Design review of a minibinder against a DUF7674 family protein

The target is a DUF7674 family protein from Chitinophagaceae, possibly a single domain of it. Its site is a mostly helical, arginine-rich surface toward the C-terminus.

Target sequence: MLNQYEVPALIADEFPEIREPLAKLSNNGNITKVVEVFARYTEENVHDHNLHIVEKCMKLADRIYVKGNEIVKNAIENVFIFSFSTMRHLCNRVEWRIIQARIPVTLYSTYIKQVNHSED

The starting design was an 84-residue minibinder: SLRAFAADDDDDADDDLFELILRIVRDIAGDDLTDDIYRELERMAARGESLDRIIELLREWVDNNSTLSDDQRELLRAFIEEFA

The predicted pose of the binder on its target:
Amino acid sequence: MLNQYEVPALIADEFPEIREPLAKLSNNGNITKVVEVFARYTEENVHDHNLHIVEKCMKLADRIYVKGNEIVKNAIENVFIFSFSTMRHLCNRVEWRIIQARIPVTLYSTYIKQVNHSED
Amino acid sequence: SLRAFAADDDDDADDDLFELILRIVRDIAGDDLTDDIYRELERMAARGESLDRIIELLREWVDNNSTLSDDQRELLRAFIEEFA
Repeated sequence: MLNQYEVPALIADEFPEIREPLAKLSNNGNITKVVEVFARYTEENVHDHNLHIVEKCMKLADRIYVKGNEIVKNAIENVFIFSFSTMRHLCNRVEWRIIQARIPVTLYSTYIKQVNHSED
Repeated sequence: SLRAFAADDDDDADDDLFELILRIVRDIAGDDLTDDIYRELERMAARGESLDRIIELLREWVDNNSTLSDDQRELLRAFIEEFA
């Protein structure tokens, strides 16, 4: 399982442009802040229509979610997957359908459970 | 950075979205309940039917399938509303 101390380097190796803010967070195991940096980076690339980068973000988030320990999984759920609603609002209908197609099933199923629960 | 939008549509993007739909439906409803709807959705995609038509069929199936549990039906409706 991936622990909260391993995740910052994993993200930084894939996305070097956020390496510096991630390096500042890696020592404390503050996984929530690490995933916030990653989610904001993903949102920026949604806004900028960088679909290749967004797809890479989604695939990495899925790997971290699947292989992460409970604290890592909870951070992905509560920060990254939760930010899908923000990503949706950054897109018109056509753009959102393009983004949806790049969201892994595991993440999207979790997002649907979040949306359904909030409707109740 | 690479960008892919409507002017440069890729058949892979439409196929990827169709695959997401099928995988979500199977994840929520299970293989046994979804065999017939899965085949019909595949036929629609092969004919080049629009996403809106595919979602319309799925909505009708969800509303009319008496073997879905209440929880399965709620989750599938929530998923379908993502395309509204």

Its second and fifth helices made most of the contacts, against a stretch of the target running from Arg88 to Asp120. All structures and binding changes described here were computed, not measured in the lab. A script chose the mutations, all in the binder, and each variant was compared with the parent, the best design up to that point.

The first variant combined Asp16Tyr and Phe79His. Asp16 had rested on target Ala101, and Phe79 on target Tyr108 and Ile112. Predicted binding was greatly reduced, and no reliable complex emerged. A polar histidine may suit that hydrophobic patch poorly, though the bulky tyrosine could also have been responsible.

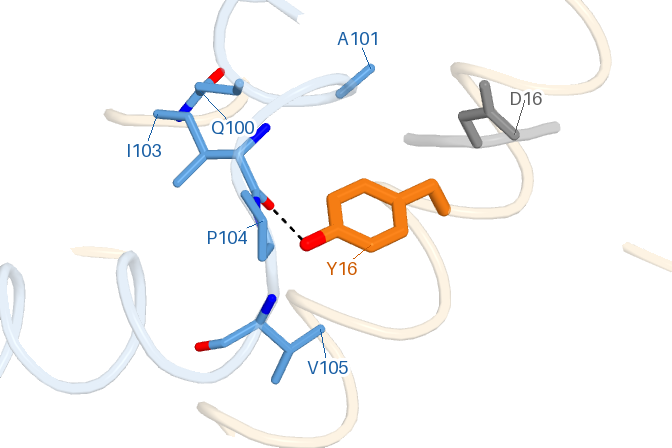
Asp16Tyr near target Gln100, Ala101 and Val105, with the old side chain gray, the new one orange and target residues blue. These views use one predicted model apiece and draw its polar contacts as dashes; the discussion ignores those that don't recur across predictions.

Leu2Val, Leu20Ala and Glu82Ile came next. Leu2 had no consistent partner, Leu20 lay against target Gln100 and Val105, and Glu82 formed a salt bridge with target Arg88 while touching Tyr111. The set was predicted to impair binding severely, leaving the binder's position uncertain. Removing both hydrophobic bulk and a charge pair offered a plausible explanation.

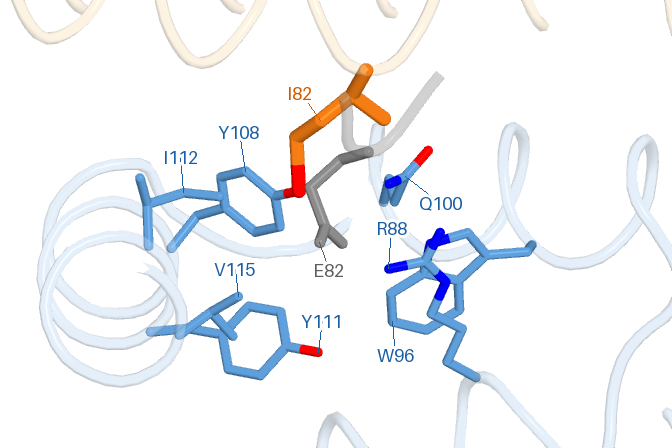
Glu82Ile with target Arg88, Tyr108 and Tyr111.

Ala13Leu altered a loop residue that grazed target Ala101 and Arg102, while Leu20Phe replaced the leucine on Gln100 and Val105. Predicted affinity was higher, and this variant became the parent. Leu13 reached target Ile98, and Phe20 settled against Gln100, Ala101 and Tyr108, although binder Asp52 lost its salt bridge to target Arg97. The ring probably filled the space beside the small alanine more fully, but the two mutations were not tested separately.

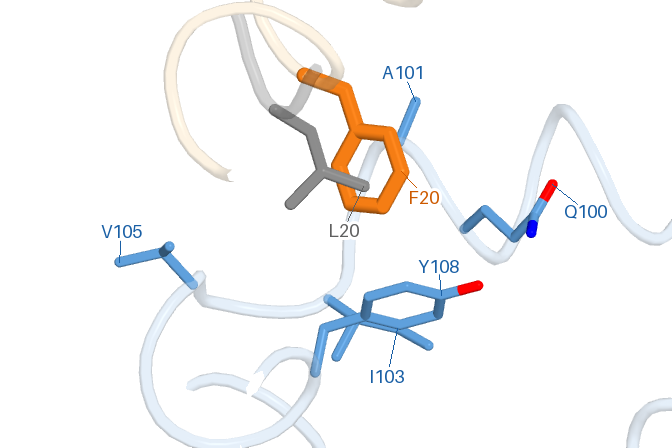
Leu20Phe among target Gln100, Ala101, Val105 and Tyr108.

Asp16Glu, Asp52Glu and Ala84Asp changed residues with only marginal contacts: Asp16 with target Ala101 and Arg102, Asp52 with Arg93, and Ala84 with Arg93 and Arg97. Predicted binding was improved, and all three were carried forward. Glu16 formed a salt bridge with target Arg102, Asp84 made a backbone hydrogen bond with Arg93, and Glu52 had no stable partner. Binder Asp10 also paired with Arg93, while Leu13 left Ile98. Glutamate's longer reach and the added negative charge likely suited this basic surface.

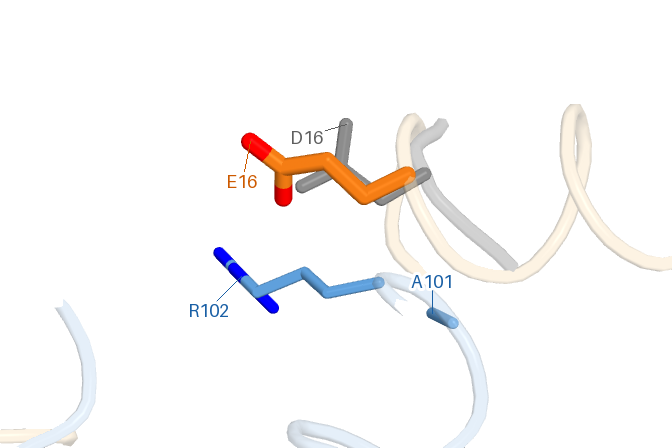
Asp16Glu beside target Ala101 and Arg102.

Arg3Ser, Phe20Leu and Leu75Phe were then applied together. Arg3 had brushed target His49, Phe20 had covered Gln100, Ala101 and Tyr108, and Leu75 had lain along Ile112, Lys113 and Asn116. Predicted affinity was far lower, with no dependable binding arrangement. Losing the ring at position 20 may have contributed, but the starting design had docked with leucine there, so the other mutations were also suspect.

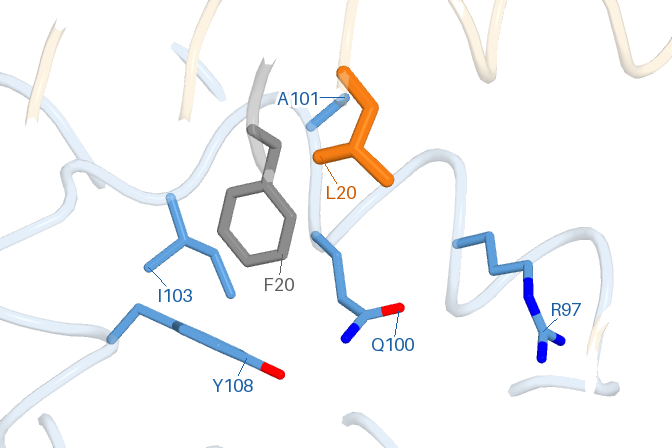
Phe20Leu with target Gln100, Ala101 and Tyr108.

Another variant paired Leu2Phe with Phe83Val. Leu2 now touched target His49 and Leu51, while Phe83 leaned on Arg97 and Gln100 and made a backbone hydrogen bond with Arg93. The pair was predicted to diminish binding. Phe2 extended its contacts to target Glu95, Ile98 and Ile99, but Val83 made only a backbone hydrogen bond with Arg97, and binder Asp10 lost Arg93. Extra packing at the periphery apparently could not replace what was lost around the arginines.

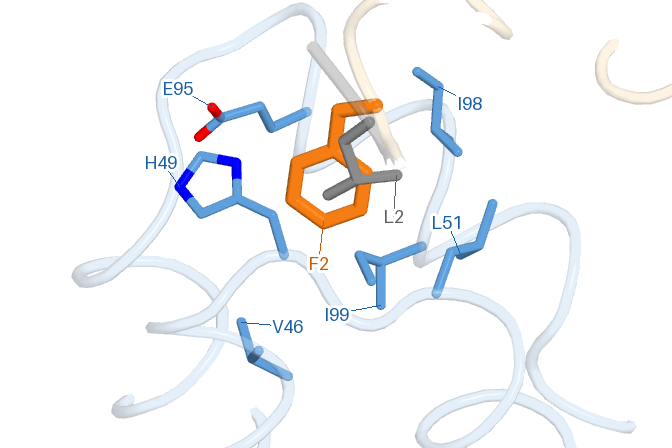
Leu2Phe near target His49, Leu51, Glu95, Ile98 and Ile99.

Asp27Ala and Leu51Met followed. Asp27 had touched target Val105 and hydrogen-bonded to Ser109, whereas binder Leu51 only skimmed target Arg97. Predicted binding was sharply reduced. Ala27 scarcely reached Val105, Met51 stayed marginal, and binder Asp10 again parted from target Arg93. Alanine's side chain cannot hydrogen-bond, making the lost link to Ser109 a likely cause, although methionine may have disturbed the binder's own packing.

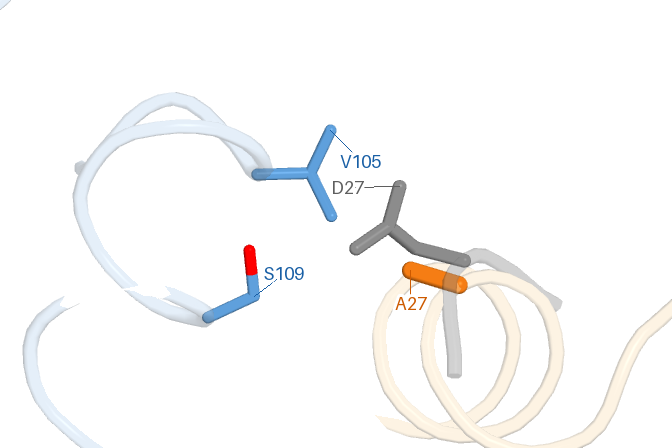
Asp27Ala opposite target Val105 and Ser109.

Arg3Ser was next combined with Phe20Val, changing the residue at the edge of target His49 and the ring on Gln100, Ala101 and Tyr108. These mutations were predicted to impair binding heavily, and the complex could not be modelled with confidence. Valine is short and favors helices less, so it probably left a gap. However, both variants that shrank Phe20 also carried Arg3Ser, leaving the cause unresolved.

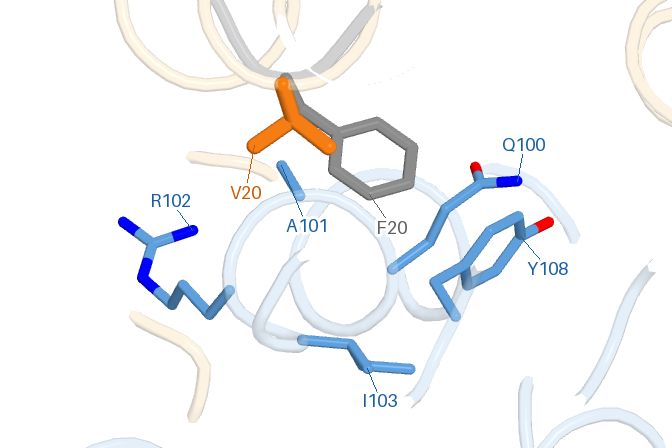
Phe20Val laid onto the parent's pose, with target Gln100, Ala101 and Tyr108.

Phe79Asp, Glu82Val and Phe83Val all fell in the fifth helix. Phe79 had sat on target Tyr108 and Ile112, and Phe83 on Arg97 and Gln100. Glu82 had paired with target Arg88, hydrogen-bonded to Tyr108 and touched Ile112. Predicted affinity was much lower, and no credible pose was found. Placing a charge on a hydrophobic patch while removing a salt bridge and another ring probably dismantled this helix's binding face.

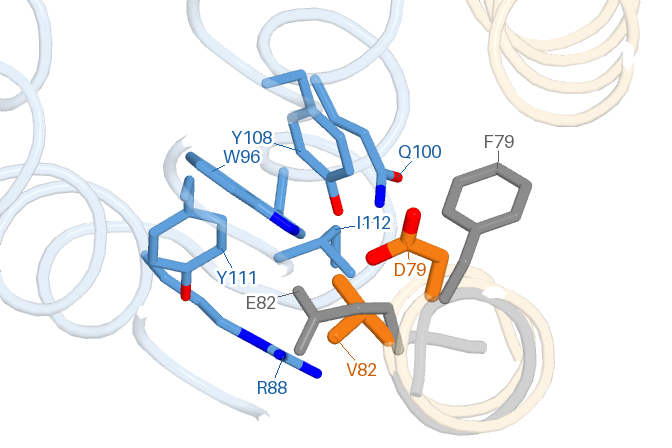
Glu82Val and Phe79Asp laid onto the parent's pose, with target Arg88, Tyr108 and Ile112.

Glu16Lys, Glu74Tyr and Ala78Leu were tried as a group. Glu16 had paired with target Arg102, Glu74 had hydrogen-bonded to Asn116, and Ala78 had lightly touched Ile112 and Asn116. The variant was predicted to diminish binding substantially. Tyr74 met target Asn116 and Leu78 met Val115 and Asn116, but Lys16 put a positive charge beside Arg102, and binder Asp10 lost Arg93. Turning attraction into repulsion likely outweighed the added packing.

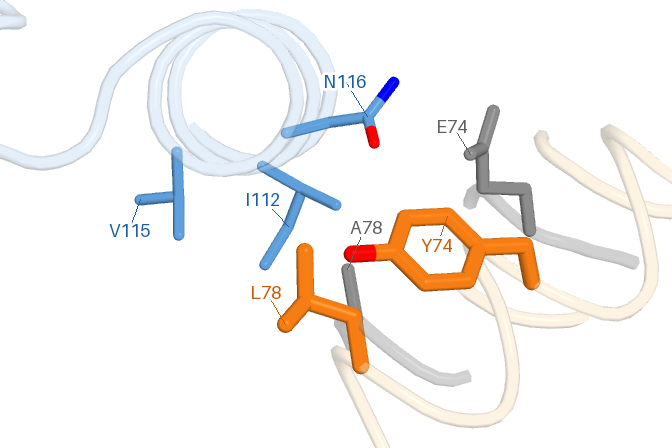
Ala78Leu and Glu74Tyr beside target Ile112, Val115 and Asn116.

Ala7Gly changed a residue with no lasting target contact, and Asp27His replaced the partner of target Val105 and Ser109. Predicted binding was essentially unchanged, so the parent was retained. Gly7 made no steady contact either, while His27 preserved both the packing and the hydrogen bond. Set against the alanine variant, this suggested that position 27 needed reach and hydrogen bonding more than negative charge.

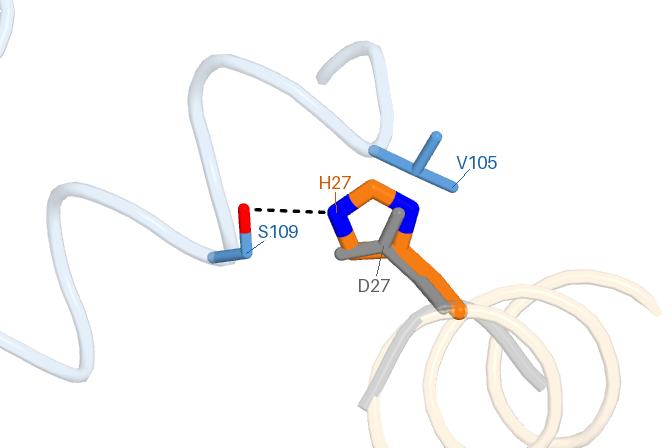
Asp27His opposite target Val105 and Ser109.

In the next variant, Leu17Arg replaced a leucine resting on target Arg97, and Glu82Asp shortened the acid paired with Arg88. Predicted binding was greatly reduced. Arg17 made only glancing contact with target Ile98. Asp82 hydrogen-bonded to target Trp96, Gln100, Tyr108 and Tyr111 but no longer bridged to Arg88, and binder Phe79 slipped off Ile112. The new hydrogen bonds apparently did not compensate for a lost charge pair and an arginine introduced near a basic surface.

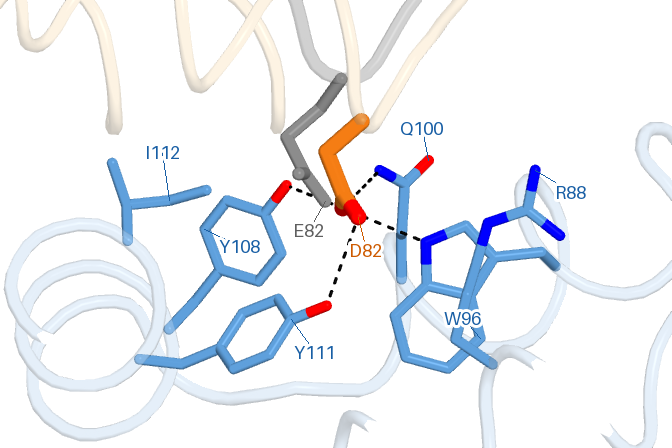
Glu82Asp among target Arg88, Trp96, Gln100, Tyr108 and Tyr111.

Asp10Ile, Glu74Ser and Phe79Leu altered, respectively, the salt bridge to target Arg93, the hydrogen bond to Asn116, and the ring on Tyr108 and Ile112. Predicted affinity stayed about the same, and the mutations were not kept. Ile10 merely grazed target Ile98, Ser74 still bonded to Asn116, and Leu79 held Ile112. Binder Asp9 gained a salt bridge with target Arg102, perhaps offsetting the one removed. Position 79 thus appeared to accept a smaller hydrophobic residue, and the Asp10 bridge was dispensable in this setting.

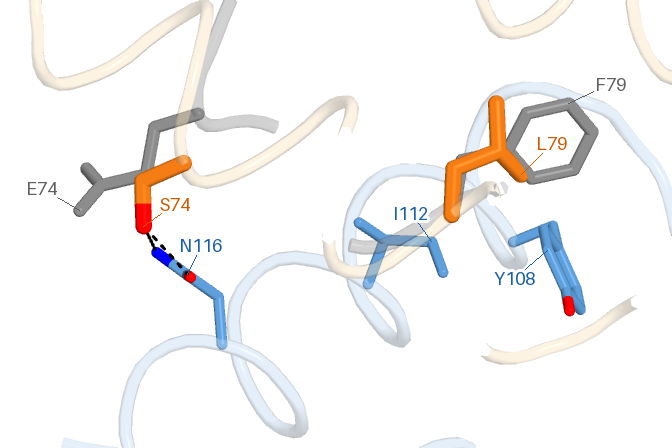
Phe79Leu and Glu74Ser with target Tyr108, Ile112 and Asn116.

Arg23Val, Leu51Lys and Glu74Phe changed the binder residues lying on target Val105, skimming Arg97 and bonding to Asn116, respectively. Together they were predicted to impair binding drastically, and the binder had no well-defined placement. Valine may have been too short to cover Val105, lysine may have been repelled by Arg97, and phenylalanine could not keep the hydrogen bond. Their separate effects remained unknown.

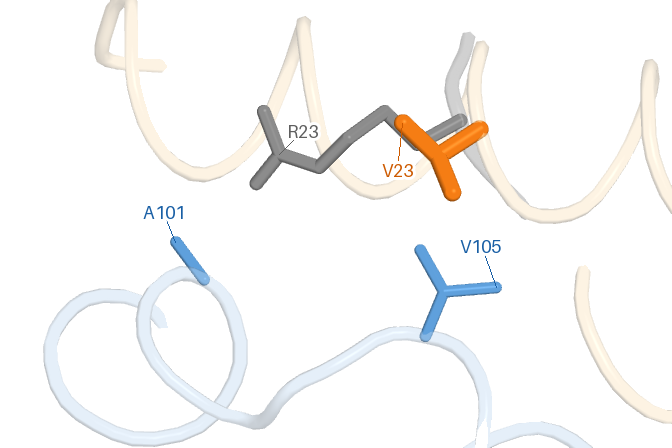
Arg23Val laid onto the parent's pose, near target Ala101 and Val105.

Ala46Arg and Glu81Arg involved two residues without steady target contacts. The pair was predicted to boost binding and became the new parent. Arg46 stayed clear of the target, while Arg81 formed a salt bridge with target Glu119. This end of the site is acidic, so the charge reversal at position 81 was the likelier source of the gain, though it was not isolated.

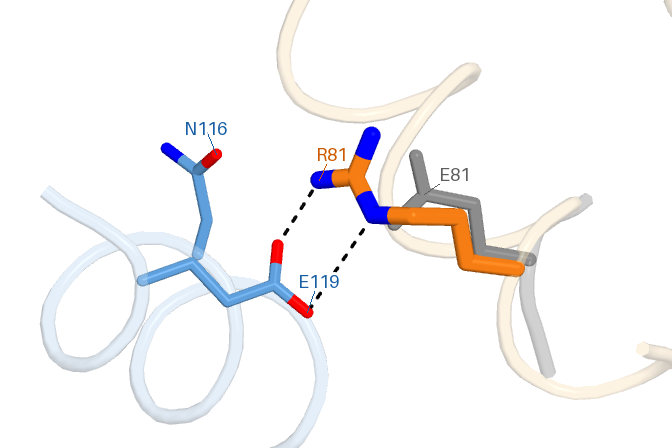
Glu81Arg beside target Asn116 and Glu119.

Glu74Arg, Leu75Phe and Arg77Tyr were made on that parent. Glu74 now lay near the like-charged target Asp120, Leu75 touched Ile112, Lys113 and Asn116, and Arg77 had no regular partner. Predicted affinity was lower. Arg74 only brushed target Asn116, Phe75 traded Asn116 for Ser109, and Tyr77 remained unengaged. Farther away, binder Asp10 and Glu16 lost their bridges to target Arg93 and Arg102. The larger ring may have shifted the binder, but the local contacts did not clearly explain these losses.

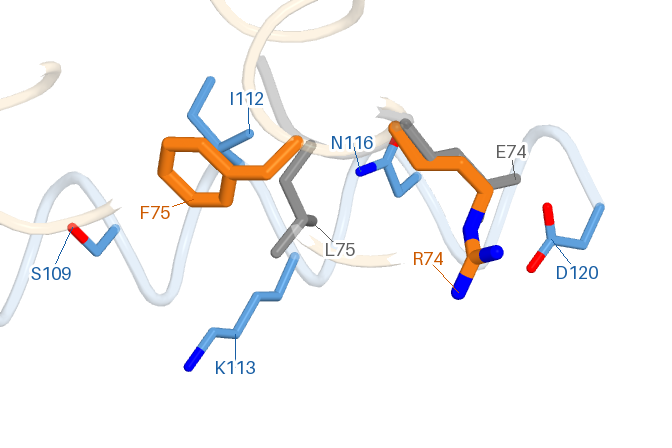
Leu75Phe and Glu74Arg with target Ser109, Ile112, Lys113, Asn116 and Asp120.

The best design overall carried Ala13Leu, Asp16Glu, Leu20Phe, Ala46Arg, Asp52Glu, Glu81Arg and Ala84Asp. Its predicted binding was greatly improved over the start, and its interface was modelled with confidence.

Final sequence: SLRAFAADDDDDLDDELFEFILRIVRDIAGDDLTDDIYRELERMARRGESLERIIELLREWVDNNSTLSDDQRELLRAFIREFD

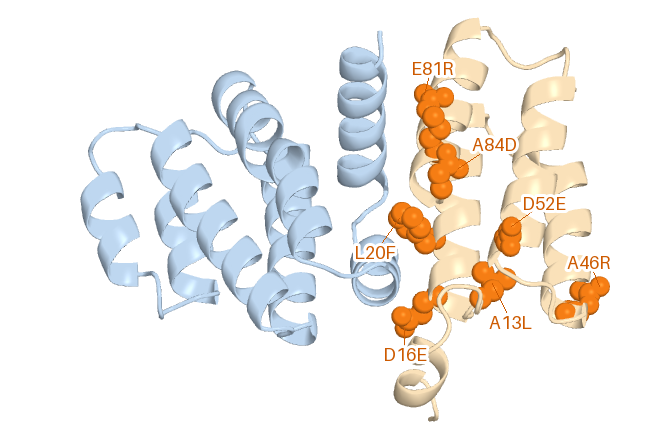
The final complex, with the target pale blue, the binder pale orange and side chains that differ from the start shown as orange spheres.

The predictions favored a hydrophobic center against target Ala101, Val105, Tyr108 and Ile112, supplied by binder Phe20, Ile24, Leu75 and Phe79, with leucine apparently tolerated at 79. Binder Leu17 and Phe83 added packing on target Arg97, and Arg23 on Val105. Around this center they favored matched charges: binder Glu82 for target Arg88, Glu16 for Arg102, the more replaceable Asp10 for Arg93, and Arg81 for Glu119. Position 27 suited a hydrogen-bonding partner for target Ser109, either aspartate or histidine.

Since every variant combined mutations, these preferences remained inferences. The predictions argued against positive residues at binder positions 16, 17 and 51, polar residues at 79, smaller ones at 20 and 83, phenylalanine at 75, and any tested replacement of Glu82. Above all, they favored keeping the central packing and the surrounding charge pairs over trading them for extra bulk at the edges.